Student: The target is a bacterial HypC/HybG/HupF family hydrogenase formation chaperone.

Target sequence: MCLGIPGRIVEILDEDSMLAKADVGGVRRNVNIGLVHHEDERVEVGDWILIHVGFAMSKIDEEEARNTLRFLEELGEAYEQELEELRESRIE

Starting binder: SRLMEGMRIISEFWKKLRKAYDAIVEASKGESEAARRRLREIKRGLREIKRDFQRFLREYREIRDKKFLKDAEQISMLIDQLLKDVDRLLQ

Backbone model:
């Protein structure tokens, strides 16, 4: 079971709505950053995150992101499931 | 103001859900009985968070601010998804 896929923040769209745009495998999707963007922890453009169902769940470094992507692509099915859940998310 | 207090409480729920997610990830690394007990504990905690959040929304039901309503919707969705994740792991 996959609890997130790596993506990279490409734009902070609206801090009031906790909305950002992330690049996931070359496709850009809205993500909610409320879990990782607050007074104690912030994300910036260029940061890597784990995305689950349209939410940025945690910050990760580039090495962790690349290792996770390699692992998920090897499994295929889990990666496709997370991409589908991201596509079906209602983060706007 | 009442809106400011409501938004402060919203922030606390985001933090609680972040901690729950982190706990789920950690528990998902094992298949031991201890890991399964931890997952059941997390599920109970998420149910409590859900009840608390529903009570909070009733208490603040007069608030019509767009940001507040959007956050409330997003938190509700995430609570339900985390419960679903735990159930999948316990299968």
């Amino acid at each position: 079971m996959c609890l997130g896929i790596p993506g990279r923040i490409v734009e902070i769209l609206d801090e009031d709505s906790m909305l950002a745009k992330a690049d996931v495998g070359g496709v850009r999707r809205n993500v909610n950053i409320g879990l990782v963007h607050h007074e104690d922890e912030r994300v910036e453009v260029g940061d890597w995150i784990l995305i689950h169902v349209g939410f940025a769940m945690s910050k990760i470094d580039e090495e962790e992101a690349r290792n996770t992507l390699r692992f998920l692509e090897e499994l295929g099915e889990a990666y496709e499931q997370e991409l589908e859940e991201l596509r079906e998310s209602r983060i706007e | 103001s009442r809106l400011m207090e409501g938004m402060r409480i919203i922030s606390e729920f985001w933090k609680k859900l972040r901690k729950a997610y982190d706990a789920i990830v950690e528990a998902s690394k094992g298949e031991s009985e201890a890991a399964r007990r931890r997952l059941r504990e997390i599920k109970r905690g998420l149910r409590e968070i859900k009840r608390d959040f529903q009570r909070f929304l009733r208490e603040y039901r007069e608030i019509r601010d767009k940001k507040f309503l959007k956050d409330a919707e997003q938190i509700s969705m995430l609570i339900d998804q985390l419960l679903k994740d735990v159930d999948r792991l316990l299968q």

All structures and effects of sequence changes discussed here are computed predictions, not measurements.

What does the first candidate, D85E in the binder, do?

Tutor: It is predicted to be very harmful. D85, in helix 3, rests against the target's L3 and H52 and hydrogen-bonds to that histidine. With glutamate, the binder cannot be placed reliably. The charge is the same, so side-chain length probably matters.

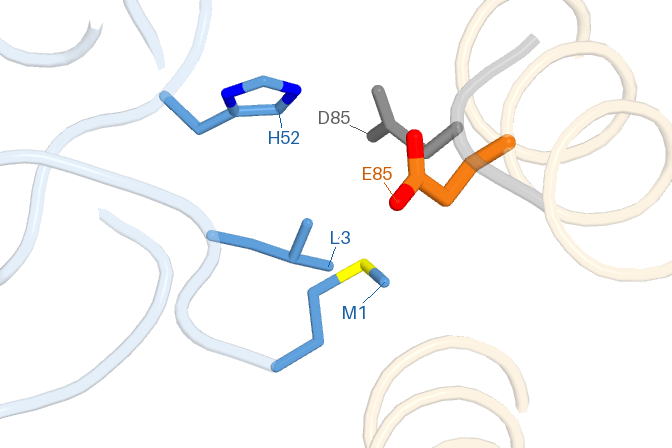
D85E near target M1, L3 and H52, with the old side chain gray, the new orange and target residues blue. Only one of the repeated predictions is pictured each time, with dashes for its possible hydrogen bonds; the text follows the consensus of the predictions, so the two can differ.

Student: What about D71N, in the same helix?

Tutor: That is predicted to be helpful, and this candidate becomes the template, the design we build on. Aspartate has no stable partner, whereas asparagine hydrogen-bonds to the backbone of target D16. An amide can donate a hydrogen bond and avoids a negative charge beside an acidic residue, which may explain the gain.

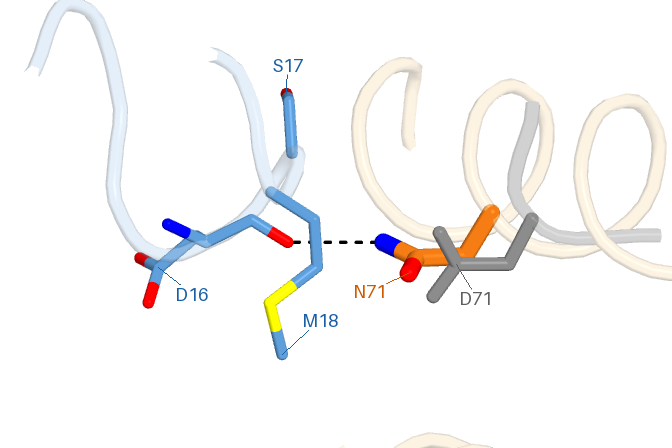
D71N beside target D16, S17 and M18.

Student: And a longer amide, N71Q?

Tutor: The change is predicted to be harmful. Glutamine keeps the bond to target D16 and also touches S17, so the contacts don't explain the loss.

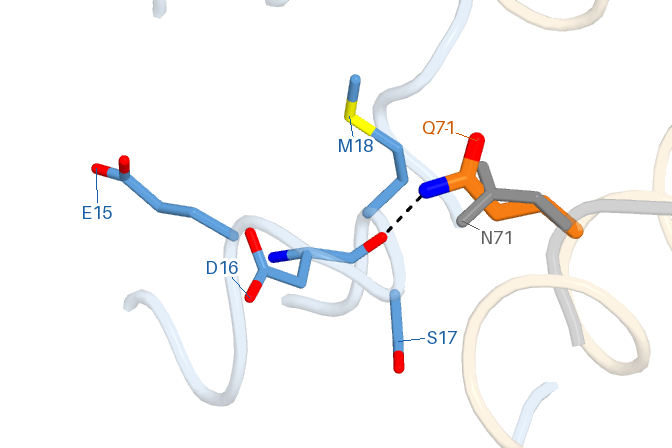
N71Q with target E15, D16, S17 and M18.

Student: How does L78F fare, further along helix 3?

Tutor: It is predicted to be strongly harmful. Leucine sits against the target's hydrophobic L35 and F55. Phenylalanine keeps both and reaches M57, while binder Q74 loses touch with F55. The ring may disturb the local fit.

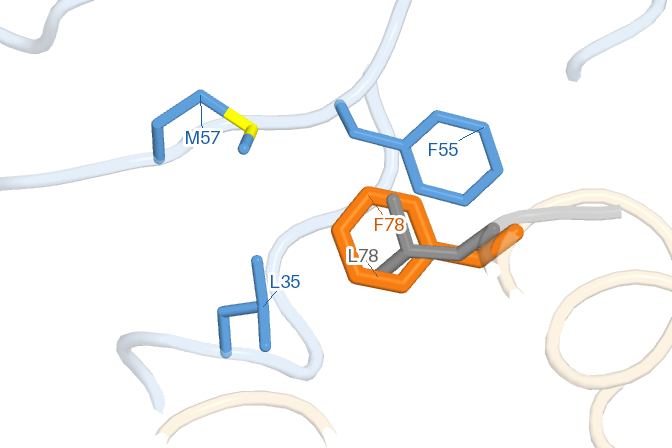
L78F against target L35, F55 and M57.

Student: What happens with K15N, in helix 1?

Tutor: This is predicted to be very harmful. Lysine forms a salt bridge with target D40, while the short, neutral asparagine finds no lasting contact. Binder K67 and N71 also lose their bonds to target D16. A positive charge seems to suit this acidic stretch.

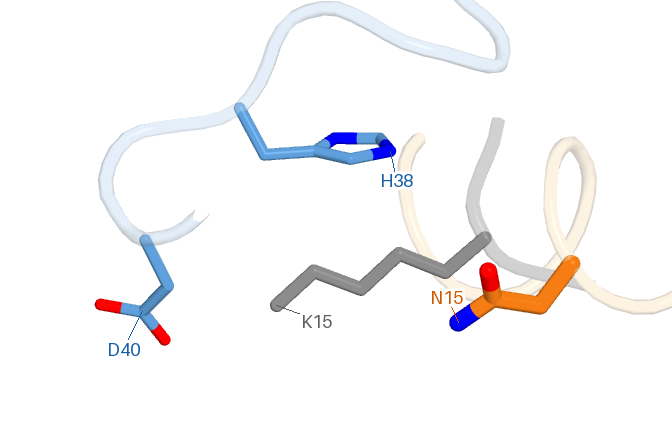
K15N near target H38 and D40.

Student: And Y21E, also in helix 1?

Tutor: Glutamate is predicted to be severely harmful. Tyrosine lies against target M57, and after the change no dependable arrangement emerges. A charged group is probably a poor substitute for a ring beside methionine.

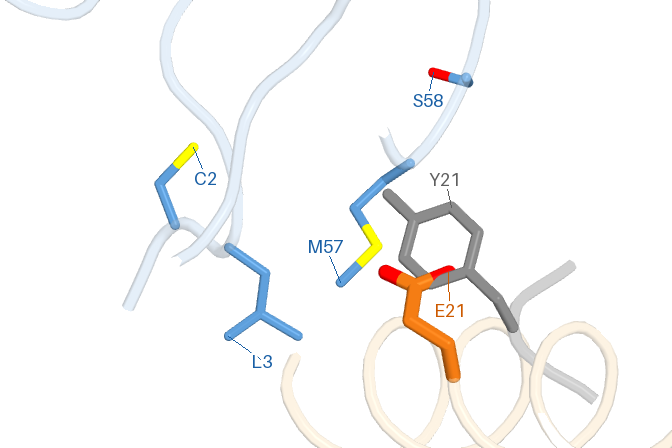
Y21E with target C2, L3, M57 and S58.

Student: Suppose L78Y and L82I come together?

Tutor: The pair is predicted to be harmless but no real gain, so the template stays. Tyrosine touches target L35, F55 and M57, as phenylalanine does, and isoleucine gives up L82's faint contact with M57. Rings at 78 are thus not ruled out, though we can't tell whether the hydroxyl or L82I makes the difference.

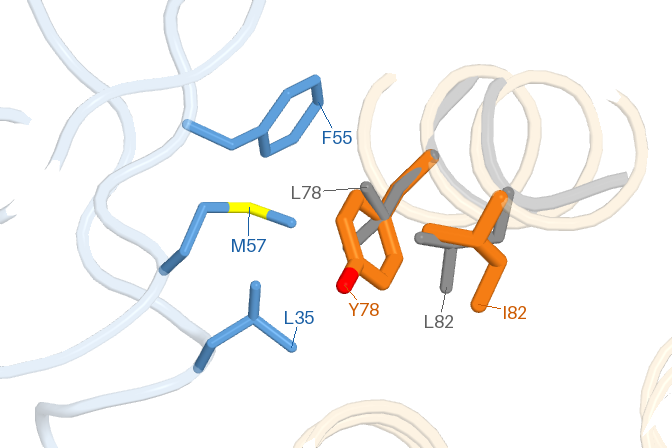
L78Y and L82I beside target L35, F55 and M57.

Student: What about R18V with Q81V?

Tutor: Together they are predicted to be very harmful. R18, in helix 1, hydrogen-bonds to the backbone of target L35 and pairs with the charge of E41. Valine only leans on L35. Position 81, in helix 3, touches target V53 either way, and binder W14 and Q74 lose target F55. The missing polar bonds may matter, but neither change is isolated.

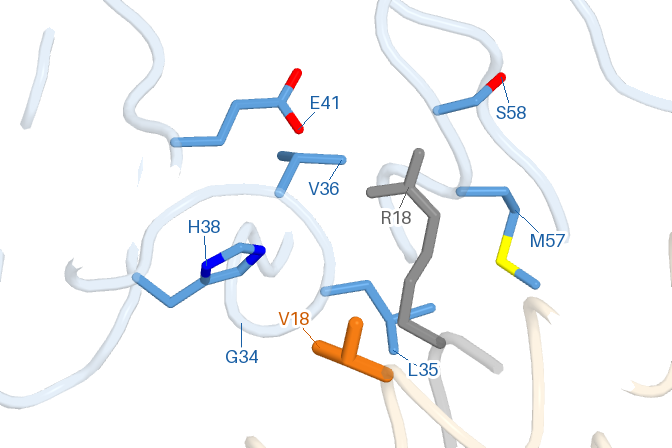
R18V among target G34, L35, V36, H38, E41, M57 and S58.

Student: What does K70V do in helix 3?

Tutor: It is predicted to be harmful. A hydrogen bond to the backbone of target E92 gives way to contact with S17, and binder R18 loses target L35. New contacts elsewhere apparently don't compensate.

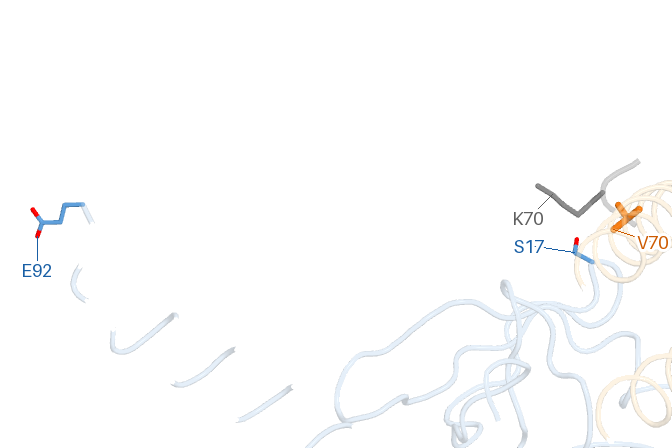
K70V with target S17 and E92.

Student: And K67Y, a turn away?

Tutor: That change is predicted to be harmful too. Lysine makes salt bridges with target D14 and D16, while tyrosine merely rests on D16 and S17. This acidic patch seems to prefer an opposite charge.

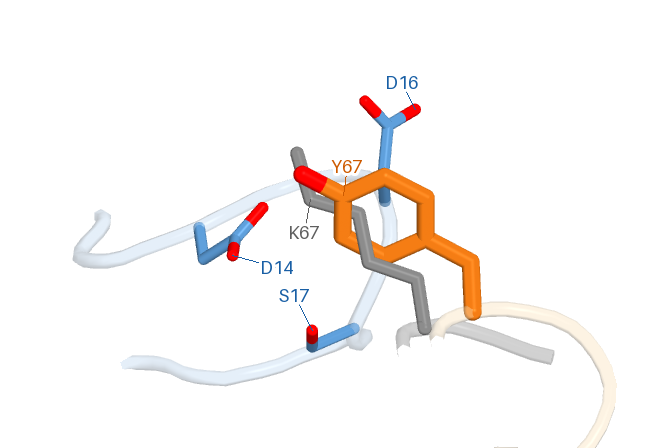
K67Y near target D14, D16 and S17.

Student: How about R18L alone?

Tutor: Leucine is predicted to be harmful. It still touches target L35, but cannot bond to its backbone or pair with E41. That suggests hydrophobic contact alone is insufficient at 18.

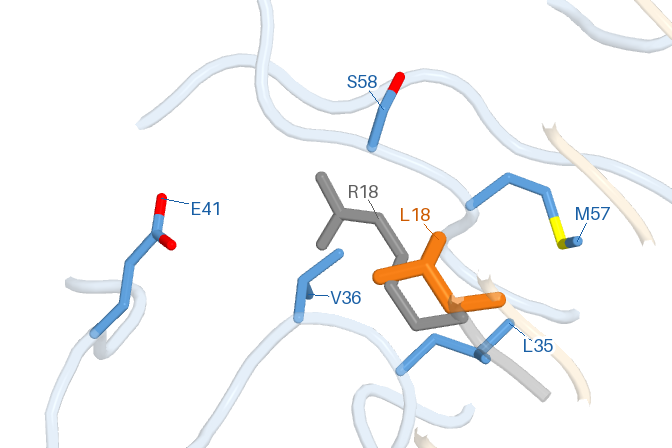
R18L among target L35, V36, E41, M57 and S58.

Student: What if the change is N71Y?

Tutor: It is predicted to be harmful. Where asparagine bonds to target D16, tyrosine lies along D16, S17 and M18 and hydrogen-bonds to their backbone. These richer contacts leave the result unexplained.

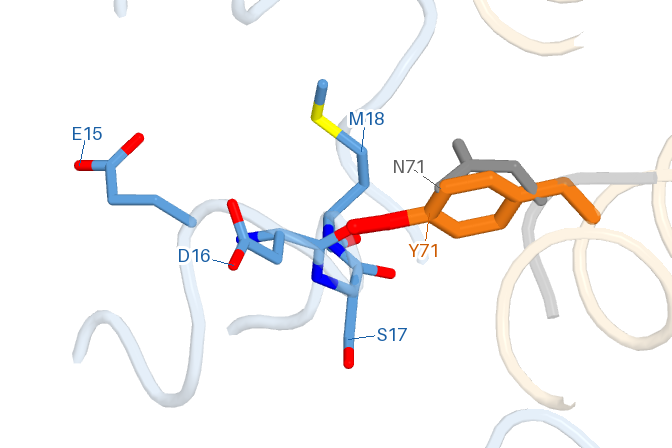
N71Y beside target E15, D16, S17 and M18.

Student: And Q81L?

Tutor: This one is predicted to be helpful, and joins D71N in the template. Glutamine touches only target V53, whereas leucine also meets H52 and F55. A nonpolar side chain of this reach probably suits the valine and the rings, even though binder W14 and Q74 lose contact with F55.

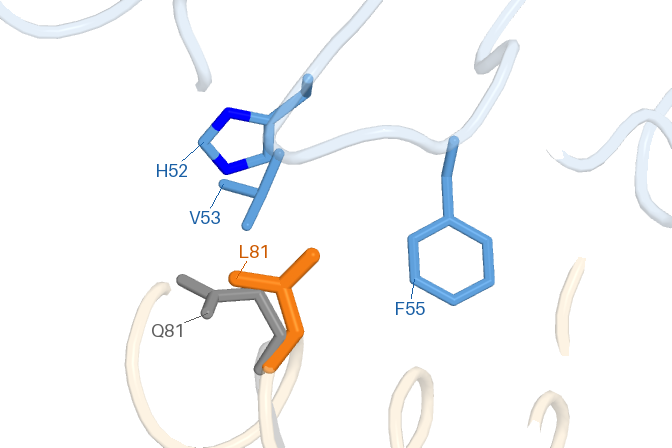
Q81L against target H52, V53 and F55.

Student: What comes of S11V, in helix 1?

Tutor: It is predicted to be harmless, making little difference, and is not kept. Serine grazes target E39, and valine only brushes H38 and E39, so the position seems peripheral.

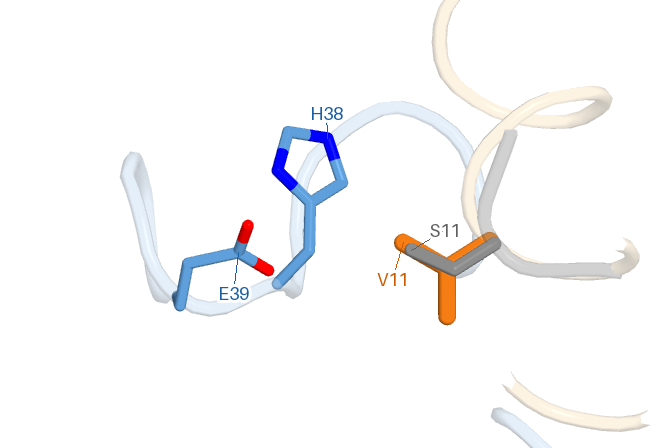
S11V near target H38 and E39.

Student: How do Y21L and N71F do together?

Tutor: This candidate is predicted to be very harmful. Leucine keeps tyrosine's contact with target M57 but loses C2. Phenylalanine covers target D16, S17 and M18, yet lacks asparagine's hydrogen bond. Either change, or both, could be responsible.

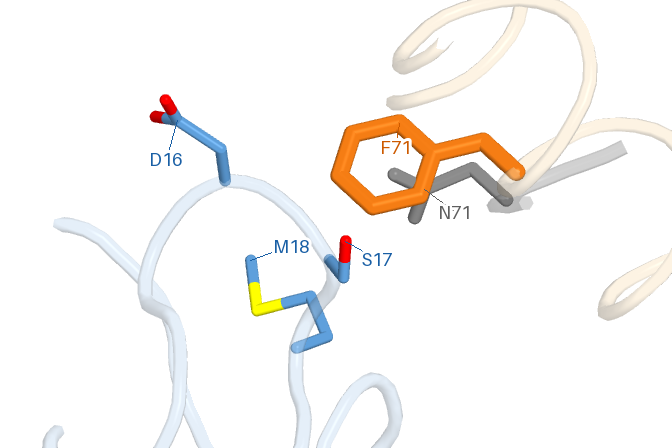
N71F with target D16, S17 and M18.

Student: And R18K with Y21W?

Tutor: The combination is predicted to be helpful, and both enter the template. Arginine's hydrogen bond goes to the backbone of target L35, while lysine lies against L35 and bonds to the backbone of M57. Tryptophan trades target C2 for L3 and H52, keeping M57, and binder W14 regains target F55. The broader ring may cover this surface better, but the credit can't be divided.

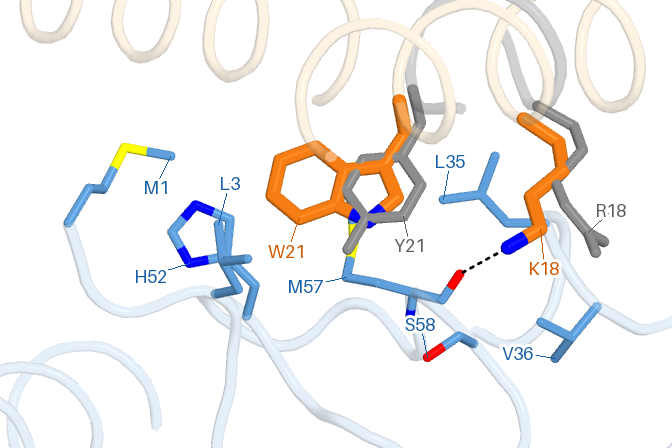
Y21W and R18K among target M1, L3, L35, V36, H52, M57 and S58.

Student: From there, what does K18N do?

Tutor: It is predicted to be harmful. The binder sits differently, with asparagine bonding to the backbone of target V53 and touching V53 and S89. It may be too short to reproduce lysine's contacts with L35 and M57.

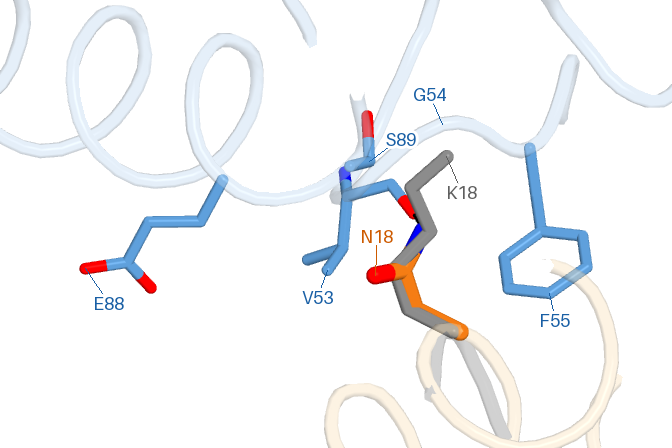
K18N near target V53, G54, F55, E88 and S89, with the old binder overlaid on the new pose.

Student: And K18Y?

Tutor: Tyrosine is predicted to be severely harmful. Again the binder shifts, and position 18 leaves target L35 and M57 for G54 and F55. A rigid ring probably can't stand in for a flexible, charged chain.

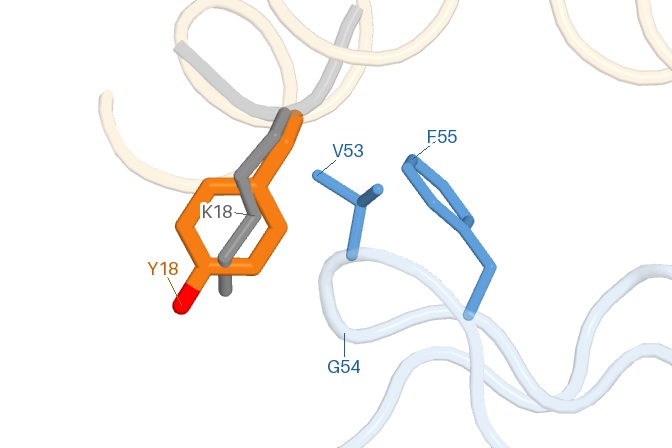
K18Y near target V53, G54 and F55, with the old binder overlaid on the new pose.

Student: Which design comes out best overall?

Tutor: The one carrying R18K, Y21W, D71N and Q81L. It is predicted to be far better than the start, with a confidently modelled interface.

Final binder: SRLMEGMRIISEFWKKLKKAWDAIVEASKGESEAARRRLREIKRGLREIKRDFQRFLREYREIRDKKFLKNAEQISMLIDLLLKDVDRLLQ

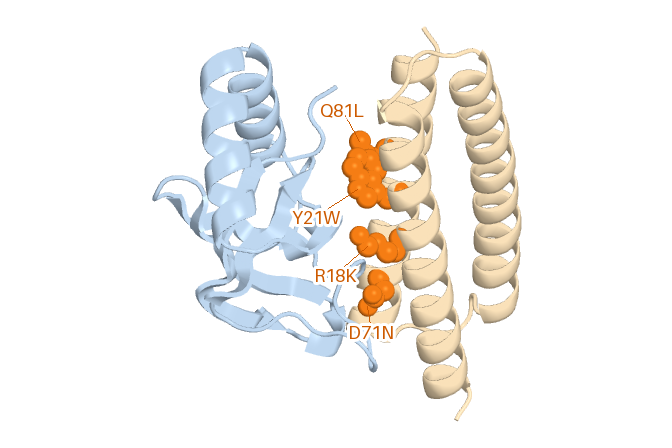
The final complex, target pale blue and binder pale orange, with side chains that differ from the start as orange spheres.

Student: So what does this target want from a binder?

Tutor: The predictions favor a hydrophobic face on helices 1 and 3. The binder's aromatic W14 and W21, with L78 and L81, cover target L3, L35, H52, V53, F55 and M57.

Around that face, they favor positive charges at binder 15 and 67 opposite acidic patches, and a long, flexible, positive side chain at 18. They also favor a small amide at 71 for the backbone of target D16, and a short acid at 85 for target H52. Lysine is preferred to valine at 70.

They argue against glutamate at 21 or 85, larger residues at 71, phenylalanine alone at 78, and removing those positive charges. Extra contacts by themselves are no sign of stronger predicted binding.